Designing a minibinder against the flagellar protein FliT

A tryptophan stands out near one end of the binding site on FliT, a flagellar protein from a Verrucomicrobiales bacterium. The site is helical, with a run of leucines bordered by acidic and basic side chains. The starting binder has 75 residues and meets it with its first and third helices. All structures and binding effects here are predictions, made by building and evaluating interfaces on a computer, and none has been measured.

Target sequence: MKPPVEESHQDHLSSLQEWQRLTNAETLAIEAGHWDELAQLHTAKGDLKSQMECQDFSSVDPKWKTEIVAGEERNRDLLQEKLDDLQLRLNEGTRSINNIQRVHRAYGHQPLHERQTTPIWHQVT

Starting binder: QNKRRILLIKYLMTKFHNFSEKISEAKHSPEERRAFQEFMKDLKKYAKKNDDDDEAIKIIESFASQAFRVAFLRQ

This is the structural model for those sequences.
């Protein structure tokens, strides 16, 4: 009985379900900006991947791999969106520091100056 | 000081883009794996030294980890 590559894992379906659960949790963490949680989820999925490499998925619909890759690509695209937003904020932050855009930006919508005063430089080490 | 943080983060984004090109162009060689490990070590060193849970550094770290996994799985 002792198959050396077949551990007493639950079954491949259980591993795929857990992978999808973790992927969904990663998506929520990215959207919420919970980066420490995302790092923990990345580690958990790495461990699960190692376990899945020892399992036999020949009886599962072969699309499972395409679905896993697609989920990873969606999360990468969400993270790319956060990076793009970051780049825009960095570019605008440089201009705002050089050109104080105080009184001329009060158009009646939410004034930016109430948020500009976030004390980022008080946190610099 | 805000200018210094912005310049540091732009520097890290440039290093990440260079790393990302390397993993796009190459198979998963031992050198590619080392390059990824060295980039992550440098990023964590900068995050630790700056005494700062900067959202930007965490986003860059998370994206690098995710991009590497996508490249590995597509192989």
């Amino acid at each position: 009985m002792k198959p050396p590559v077949e551990e007493s894992h639950q079954d491949h379906l259980s591993s795929l379900q857990e992978w999808q659960r973790l992927t969904n949790a990663e998506t929520l963490a990215i959207e919420a900006g919970h980066w420490d949680e995302l790092a923990q989820l990345h580690t958990a999925k790495g461990d699960l991947k190692s376990q899945m490499e020892c399992q036999d998925f020949s009886s599962v619909d072969p699309k499972w791999k395409t679905e896993i890759v697609a989920g990873e690509e969606r999360n990468r695209d969400l993270l790319q969106e956060k990076l793009d937003d970051l780049q825009l904020r960095l570019n605008e932050g440089t201009r705002s520091i050089n050109n104080i855009q105080r009184v001329h930006r009060a158009y009646g919508h939410q004034p930016l100056h109430e948020r500009q005063t976030t004390p980022i430089w008080h946190q610099v080490t | 000081q805000n200018k210094r943080r912005i310049l540091l983060i732009k520097y890290l984004m440039t290093k990440f883009h260079n790393f990302s090109e390397k993993i796009s162009e190459a198979k998963h060689s031992p050198e590619e794996r080392r390059a990824f490990q060295e980039f992550m070590k440098d990023l964590k060193k900068y995050a630790k030294k700056n005494d700062d849970d900067d959202e930007a550094i965490k986003i860059i770290e998370s994206f690098a980890s995710q991009a590497f996994r996508v490249a590995f799985l597509r192989q």

Every substitution is in the binder, and each mutant is made from and compared with the best design so far, called the incumbent.

Mutant 1. With R4→E and R69→H, predicted affinity is lower, and the starting design remains the incumbent. Binder R69, in helix 3, forms salt bridges with target E26 and E72, although it also lies against the like-charged target K45. Binder R4, in helix 1, has no stable contact with FliT. Histidine is shorter than arginine and mostly neutral, so it would hardly keep both bridges. However, the mutant has no reliably modelled binding position, and the loss cannot be assigned to either substitution.

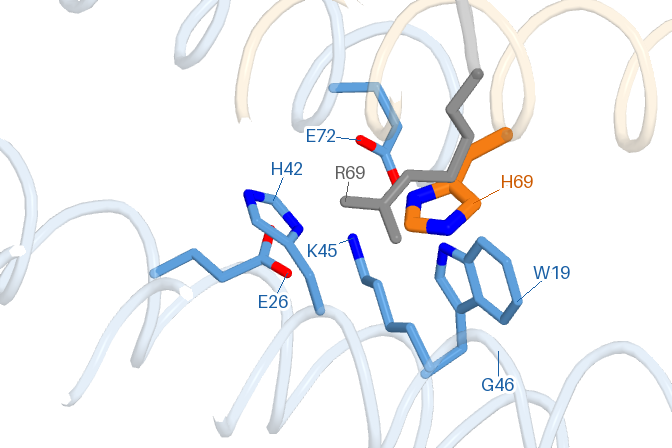
R69→H near target E26, K45 and E72, with the old side chain in gray, the new one in orange and target residues in blue. Dashes in these pictures mark polar contacts in a single prediction; the text goes by what most predictions agree on, which may be fewer bonds.

Mutant 2. L73→G with R74→N is expected to hurt badly, and the pair is dropped. At the end of helix 3, binder L73 rests against target E72 and binder R74 pairs with target E73. Glycine removes a nonpolar side chain and tends to loosen helices, while asparagine cannot form a salt bridge. Either could explain why the model finds no convincing placement.

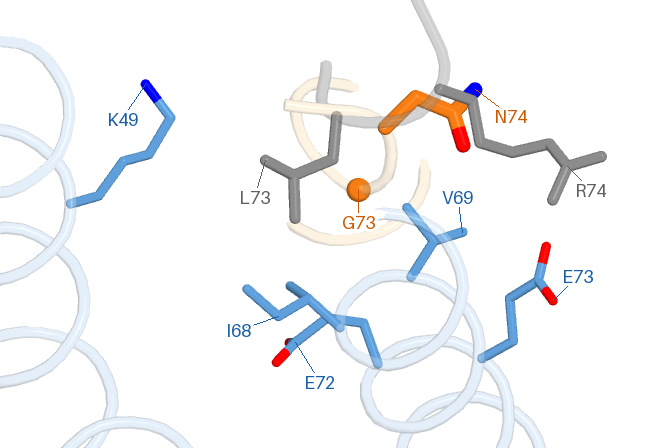
L73→G and R74→N, overlaid on the incumbent's pose, with target I68, V69, E72 and E73.

Mutant 3. Carrying F16→I and I59→F, the binder is much less likely to bind, by the model. In the incumbent, F16 of helix 1 touches target L83, and I59 of helix 3 fits among target W35, K82 and L83. Both positions stay hydrophobic, yet the mutant cannot be placed with confidence. This suggests that shape matters around target L83, with a ring perhaps too bulky at binder position 59.

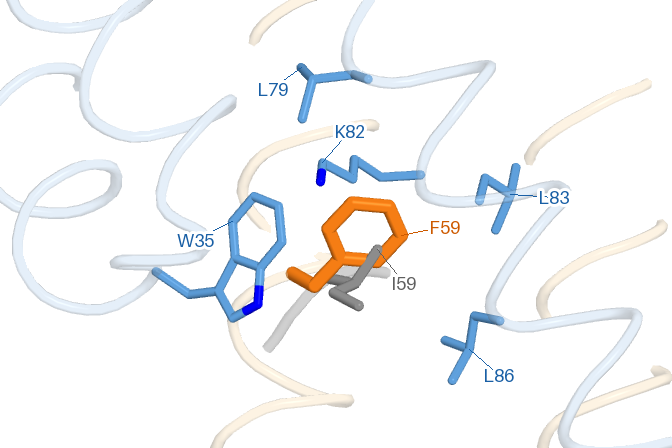
I59→F beside target W35, L79, K82 and L83.

Mutant 4. The combination of K3→Y and R69→V is computed to be strongly unfavorable. Binder K3 has no lasting partner on FliT, whereas binder R69 bridges to target E26 and E72. Valine is short, uncharged and a mediocre helix former, so it may serve this polar patch poorly. That remains an inference, since two residues change and the resulting pose is uncertain.

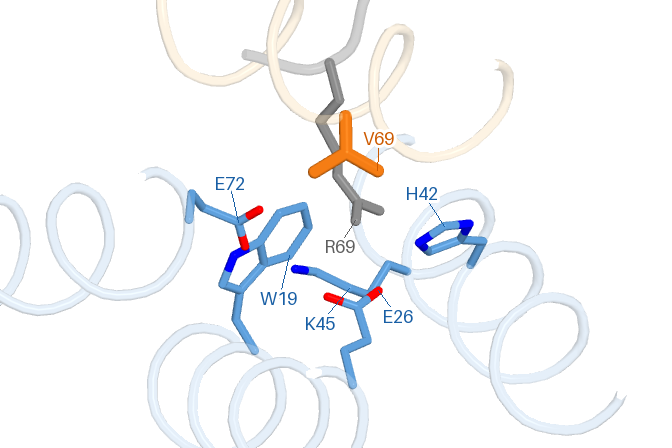
R69→V with target W19, E26, H42, K45 and E72.

Mutant 5. M13→G and Q66→M together lower the predicted affinity. Binder M13, in helix 1, covers target L83 and Q87. Binder Q66, in helix 3, hydrogen-bonds to target H42 and E72 and lies along target N75, R76 and L79. Glycine gives up the first set of contacts, and methionine cannot reproduce the amide's hydrogen bonds. No dependable pose emerges to show which matters more.

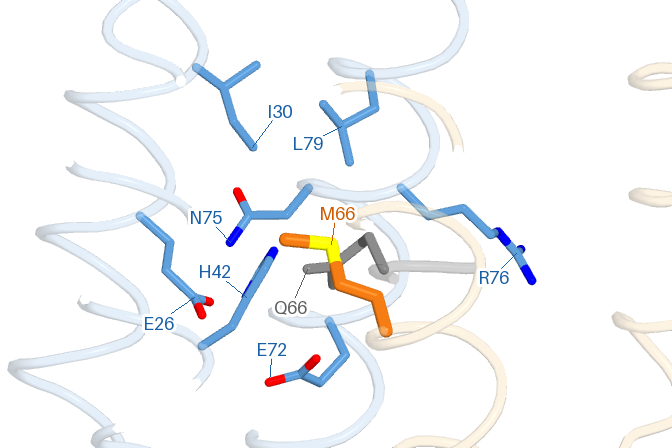
Q66→M among target H42, E72, N75, R76 and L79.

Mutant 6. On its own, K58→V is expected to hurt greatly, so the starting design stays. Binder K58, in helix 3, lies against target W35 and forms a salt bridge with target D36. Lysine suits this spot because its hydrocarbon stem can cover a ring while its charged tip reaches an acid. Valine lacks both the reach and the charge, which probably explains why the modelled binder finds no settled position.

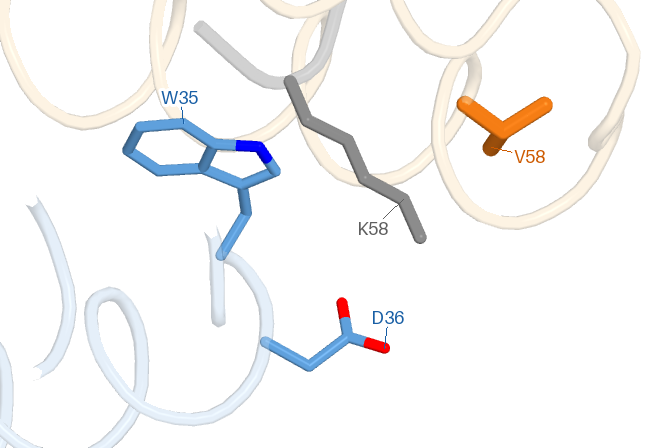
K58→V, overlaid on the incumbent's pose, next to target W35 and D36.

Mutant 7. With S29→V, predicted affinity is much higher, and this mutant becomes the incumbent. Binder position 29, in helix 2, has no stable contact with FliT as either serine or valine, but the binder shifts on the target. Binder N2 now touches target L90 and hydrogen-bonds to its backbone, and binder R5 also meets that leucine. In exchange, binder I9, A56 and F63 lose contact with target L90, L86 and L83, respectively. The effect appears indirect, perhaps through the arrangement of the binder's helices, and the contacts alone do not explain its size.

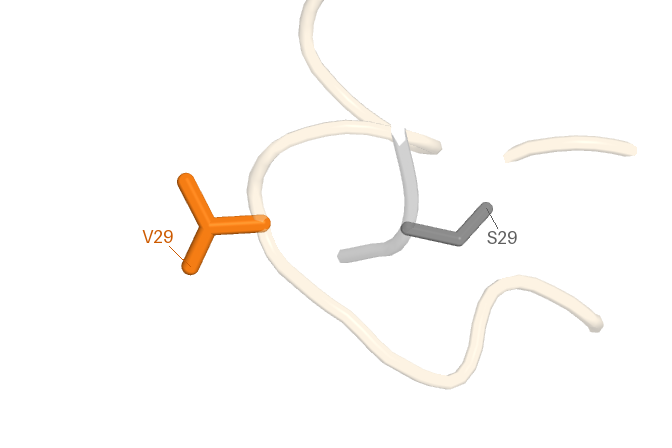
S29→V, with the two binders superimposed and no target residue close enough to be drawn.

Mutant 8. By the model, S65→A with R69→P makes binding far less likely. In the incumbent's pose, binder S65 touches target H42, while binder R69 lies against target W19 and K45, bridges to target E26 and hydrogen-bonds to target H42. Proline keeps none of these contacts. The binder moves, its A65 makes a backbone hydrogen bond to target K49, and its Q66 and V70 leave target E72. Proline's tendency to break helices is the likeliest cause, though it is not tested alone.

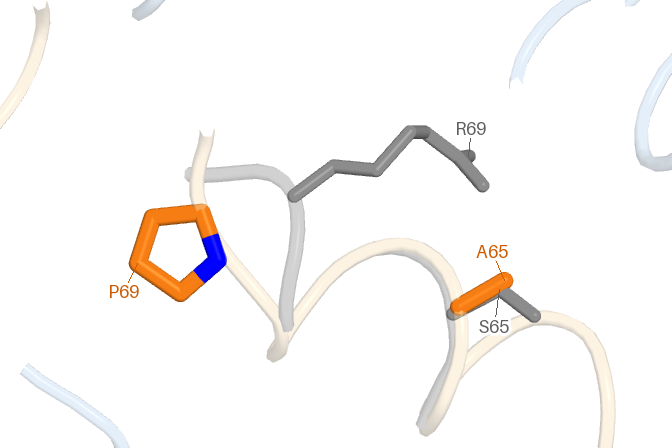
R69→P and S65→A, with the two binders superimposed and no target residue close enough to be drawn.

Mutant 9. K10→Y plus E55→D gives a much lower predicted affinity. Binder K10 only grazes target Q87, and the tyrosine meets target I100 in a shifted pose. Binder E55, in helix 3, touches target W35 and L86 and pairs with target R89, but aspartate keeps only the tryptophan contact. It has the same charge and is one carbon shorter, so reach may be the problem. Binder I9, M13 and S62 gain contacts, while binder N2 and R5 release target L90.

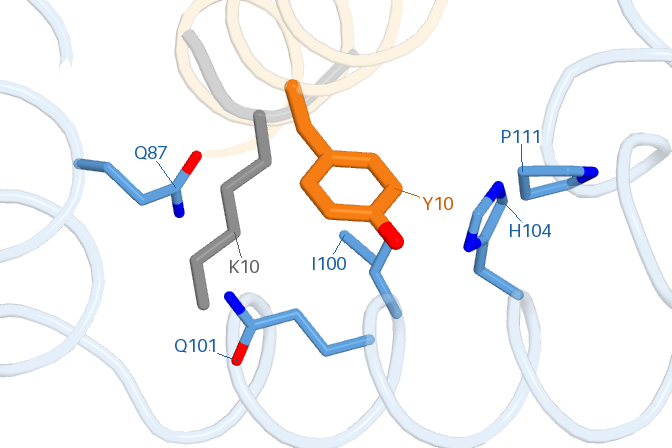
K10→Y, with the two binders superimposed, and target Q87, I100, Q101, H104 and P111.

Mutant 10. M13→L and F68→R are computed to be highly unfavorable together. Binder M13 touches target L83, and leucine adds target L86 and Q87. Binder F68, in helix 3, brushes target K49, whereas arginine finds no steady partner and might be repelled by that lysine. The pose changes, giving binder K3, K10 and F16 new contacts but taking binder N2 and R5 off target L90. Wider contact at one position evidently does not guarantee a better design.

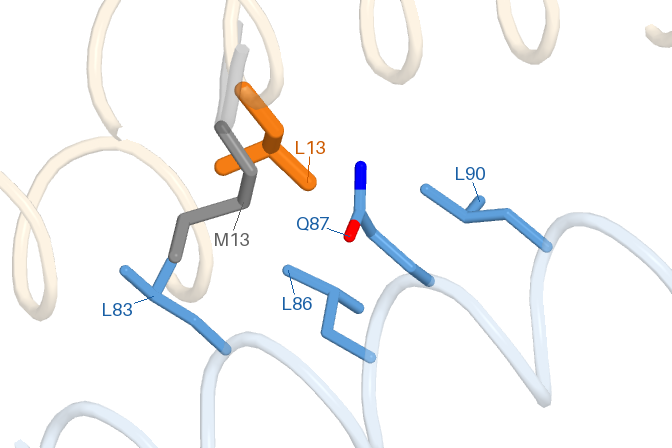
M13→L, with the two binders superimposed, and target L83, L86, Q87 and L90.

Mutant 11. Introducing I59→Y and R69→N is expected to hurt severely. Binder I59 nestles among target W35, L79, K82 and L83, and binder R69 spans target W19, E26, H42 and K45. Asparagine is probably too short to cover that span. As in mutant 3, an aromatic ring at position 59 accompanies an unresolved pose, which hints at crowding, although a second substitution is present both times.

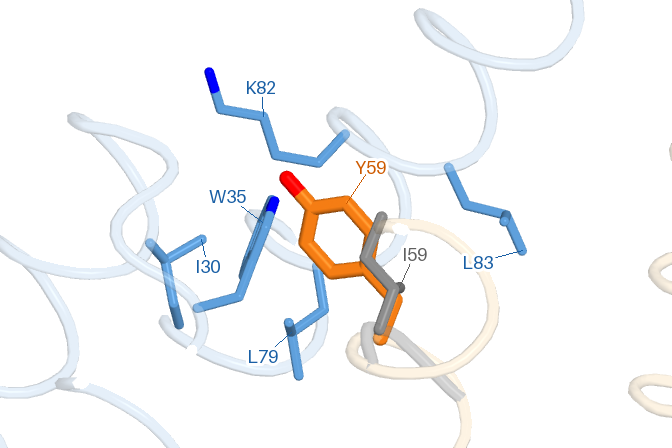
I59→Y, overlaid on the incumbent's pose, among target W35, L79, K82 and L83.

Mutant 12. Predicted affinity is far lower with Q66→E and F68→D. Binder Q66 hydrogen-bonds to the backbone of target E72 and touches target E72 and R76. Glutamate still touches both, but loses the hydrogen bond and puts a negative charge beside the acidic E72, a plausible source of repulsion. Binder D68 loses the phenylalanine's light contact with target K49. As the pose shifts, binder I6 and K10 gain contacts, and binder N2 and R5 leave target L90.

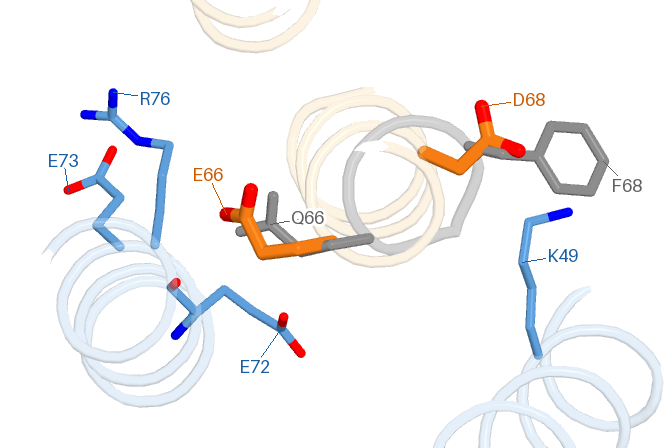
Q66→E and F68→D with target K49, E72, E73 and R76.

Mutant 13. A binder with S62→L and S65→T is much less likely to bind, according to the model. Binder S62, in helix 3, hydrogen-bonds to target H42 and touches target L79. Leucine gives up both interactions and lies against target W35, L38, A39 and H42. Binder T65 touches target H42 just as serine does. Binder E55, A56 and F63 gain contacts, but binder N2 and R5 again lose target L90. The close-fitting middle of helix 3 may have little room for larger side chains.

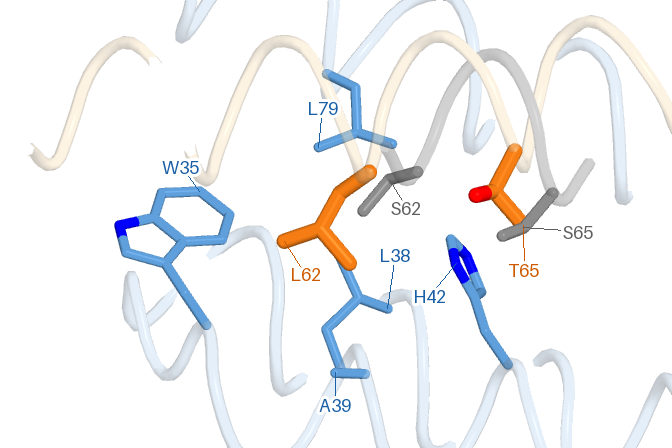
S62→L and S65→T facing target W35, L38, A39, H42 and L79.

Mutant 14. Q66→V with R69→H is computed to be favorable, and both pass into the new incumbent. Binder V66 still touches target E72, without the glutamine's backbone hydrogen bond or its contact with target R76. Binder H69 stays against target W19 and K45 but drops the bridge to target E26 and the hydrogen bond to target H42. Binder L73 gains a backbone hydrogen bond to target K65. Histidine may ease repulsion from target K45 while offering a ring to the tryptophan. Yet R69→H is also part of mutant 1, so any benefit may depend on the accompanying substitution or on S29→V.

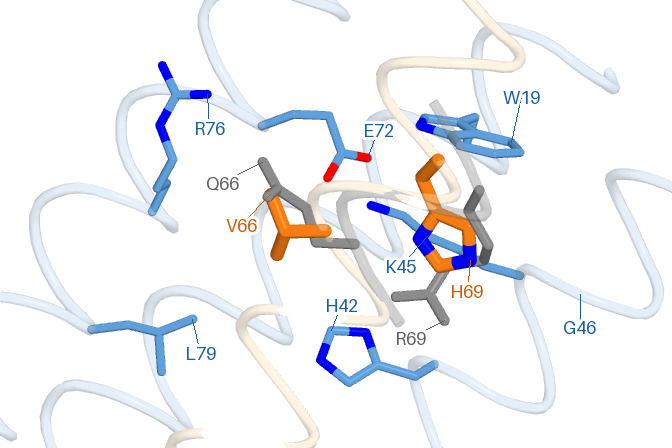
R69→H and Q66→V with target W19, H42, K45, E72 and R76.

Mutant 15. F63→M combined with A67→E is expected to help, and the pair is carried forward. In the incumbent, F63 of helix 3 touches target R76, L79, Q80 and L83, and the slimmer methionine keeps only L79 and Q80. Binder A67 has no stable contact, while glutamate forms a salt bridge with target R76. Removing the ring may free that arginine to pair with the acid, but the two contributions are not separated.

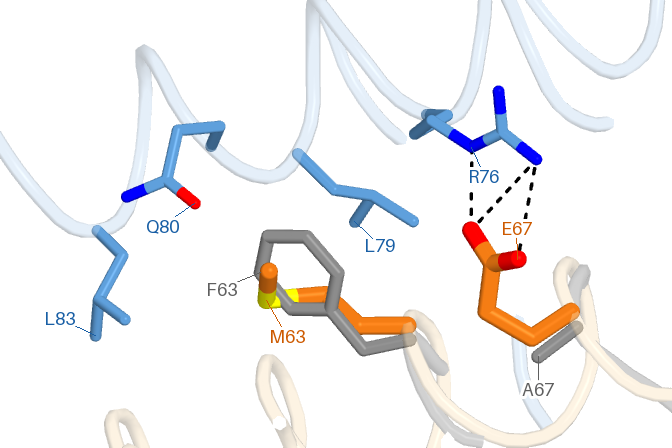
F63→M and A67→E alongside target R76, L79, Q80 and L83.

Mutant 16. F68→W leaves predicted affinity about the same, and the incumbent keeps F68. Both rings rest against target K49. The larger one finds no additional partner, which fits the neutral result.

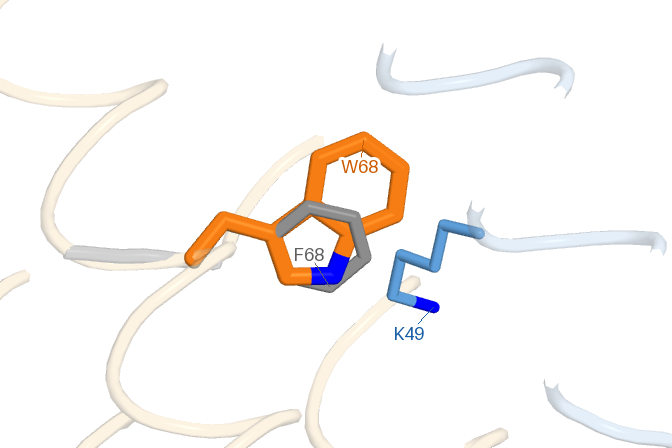
F68→W beside target K49.

The best design overall is mutant 15, carrying S29→V, F63→M, Q66→V, A67→E and R69→H. Its interface is modelled with confidence, and its predicted affinity is much higher than that of the starting binder.

Final binder: QNKRRILLIKYLMTKFHNFSEKISEAKHVPEERRAFQEFMKDLKKYAKKNDDDDEAIKIIESMASVEFHVAFLRQ

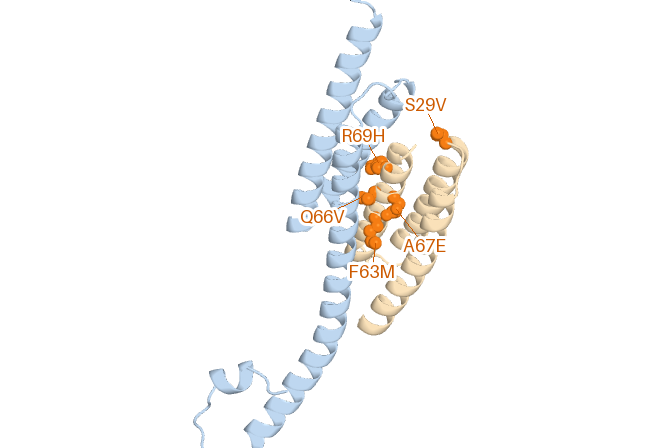
The final complex, with the target in pale blue, the binder in pale orange and side chains that differ from the start as orange spheres.

For FliT, the predictions favor an interface carried mainly by binder helix 3. Around target W35, they favor long charged side chains at binder E55 and K58, reaching target R89 and D36, and the aliphatic binder I59 against target L79 and L83. Further along, the preferred set is small serines at 62 and 65, methionine at 63, valine at 66 and glutamate at 67 opposite target R76. Binder H69, F72 and L73 gather around target W19, binder F68 offers a ring to target K49, and binder R74 pairs with target E73. Helix 1 adds hydrophobic cover for target L83 through binder I9 and M13, and holds target L90 through binder N2, R5 and I6. Valine at binder position 29 is favored despite lying outside the interface.

The predictions argue against valine at binder position 58. With less certainty, since these substitutions come in pairs, they also disfavor a shorter acid at 55, aromatic rings at 59, bulk at 62, an acid at 66, a charge at 68, and glycine or proline in the contacting helices.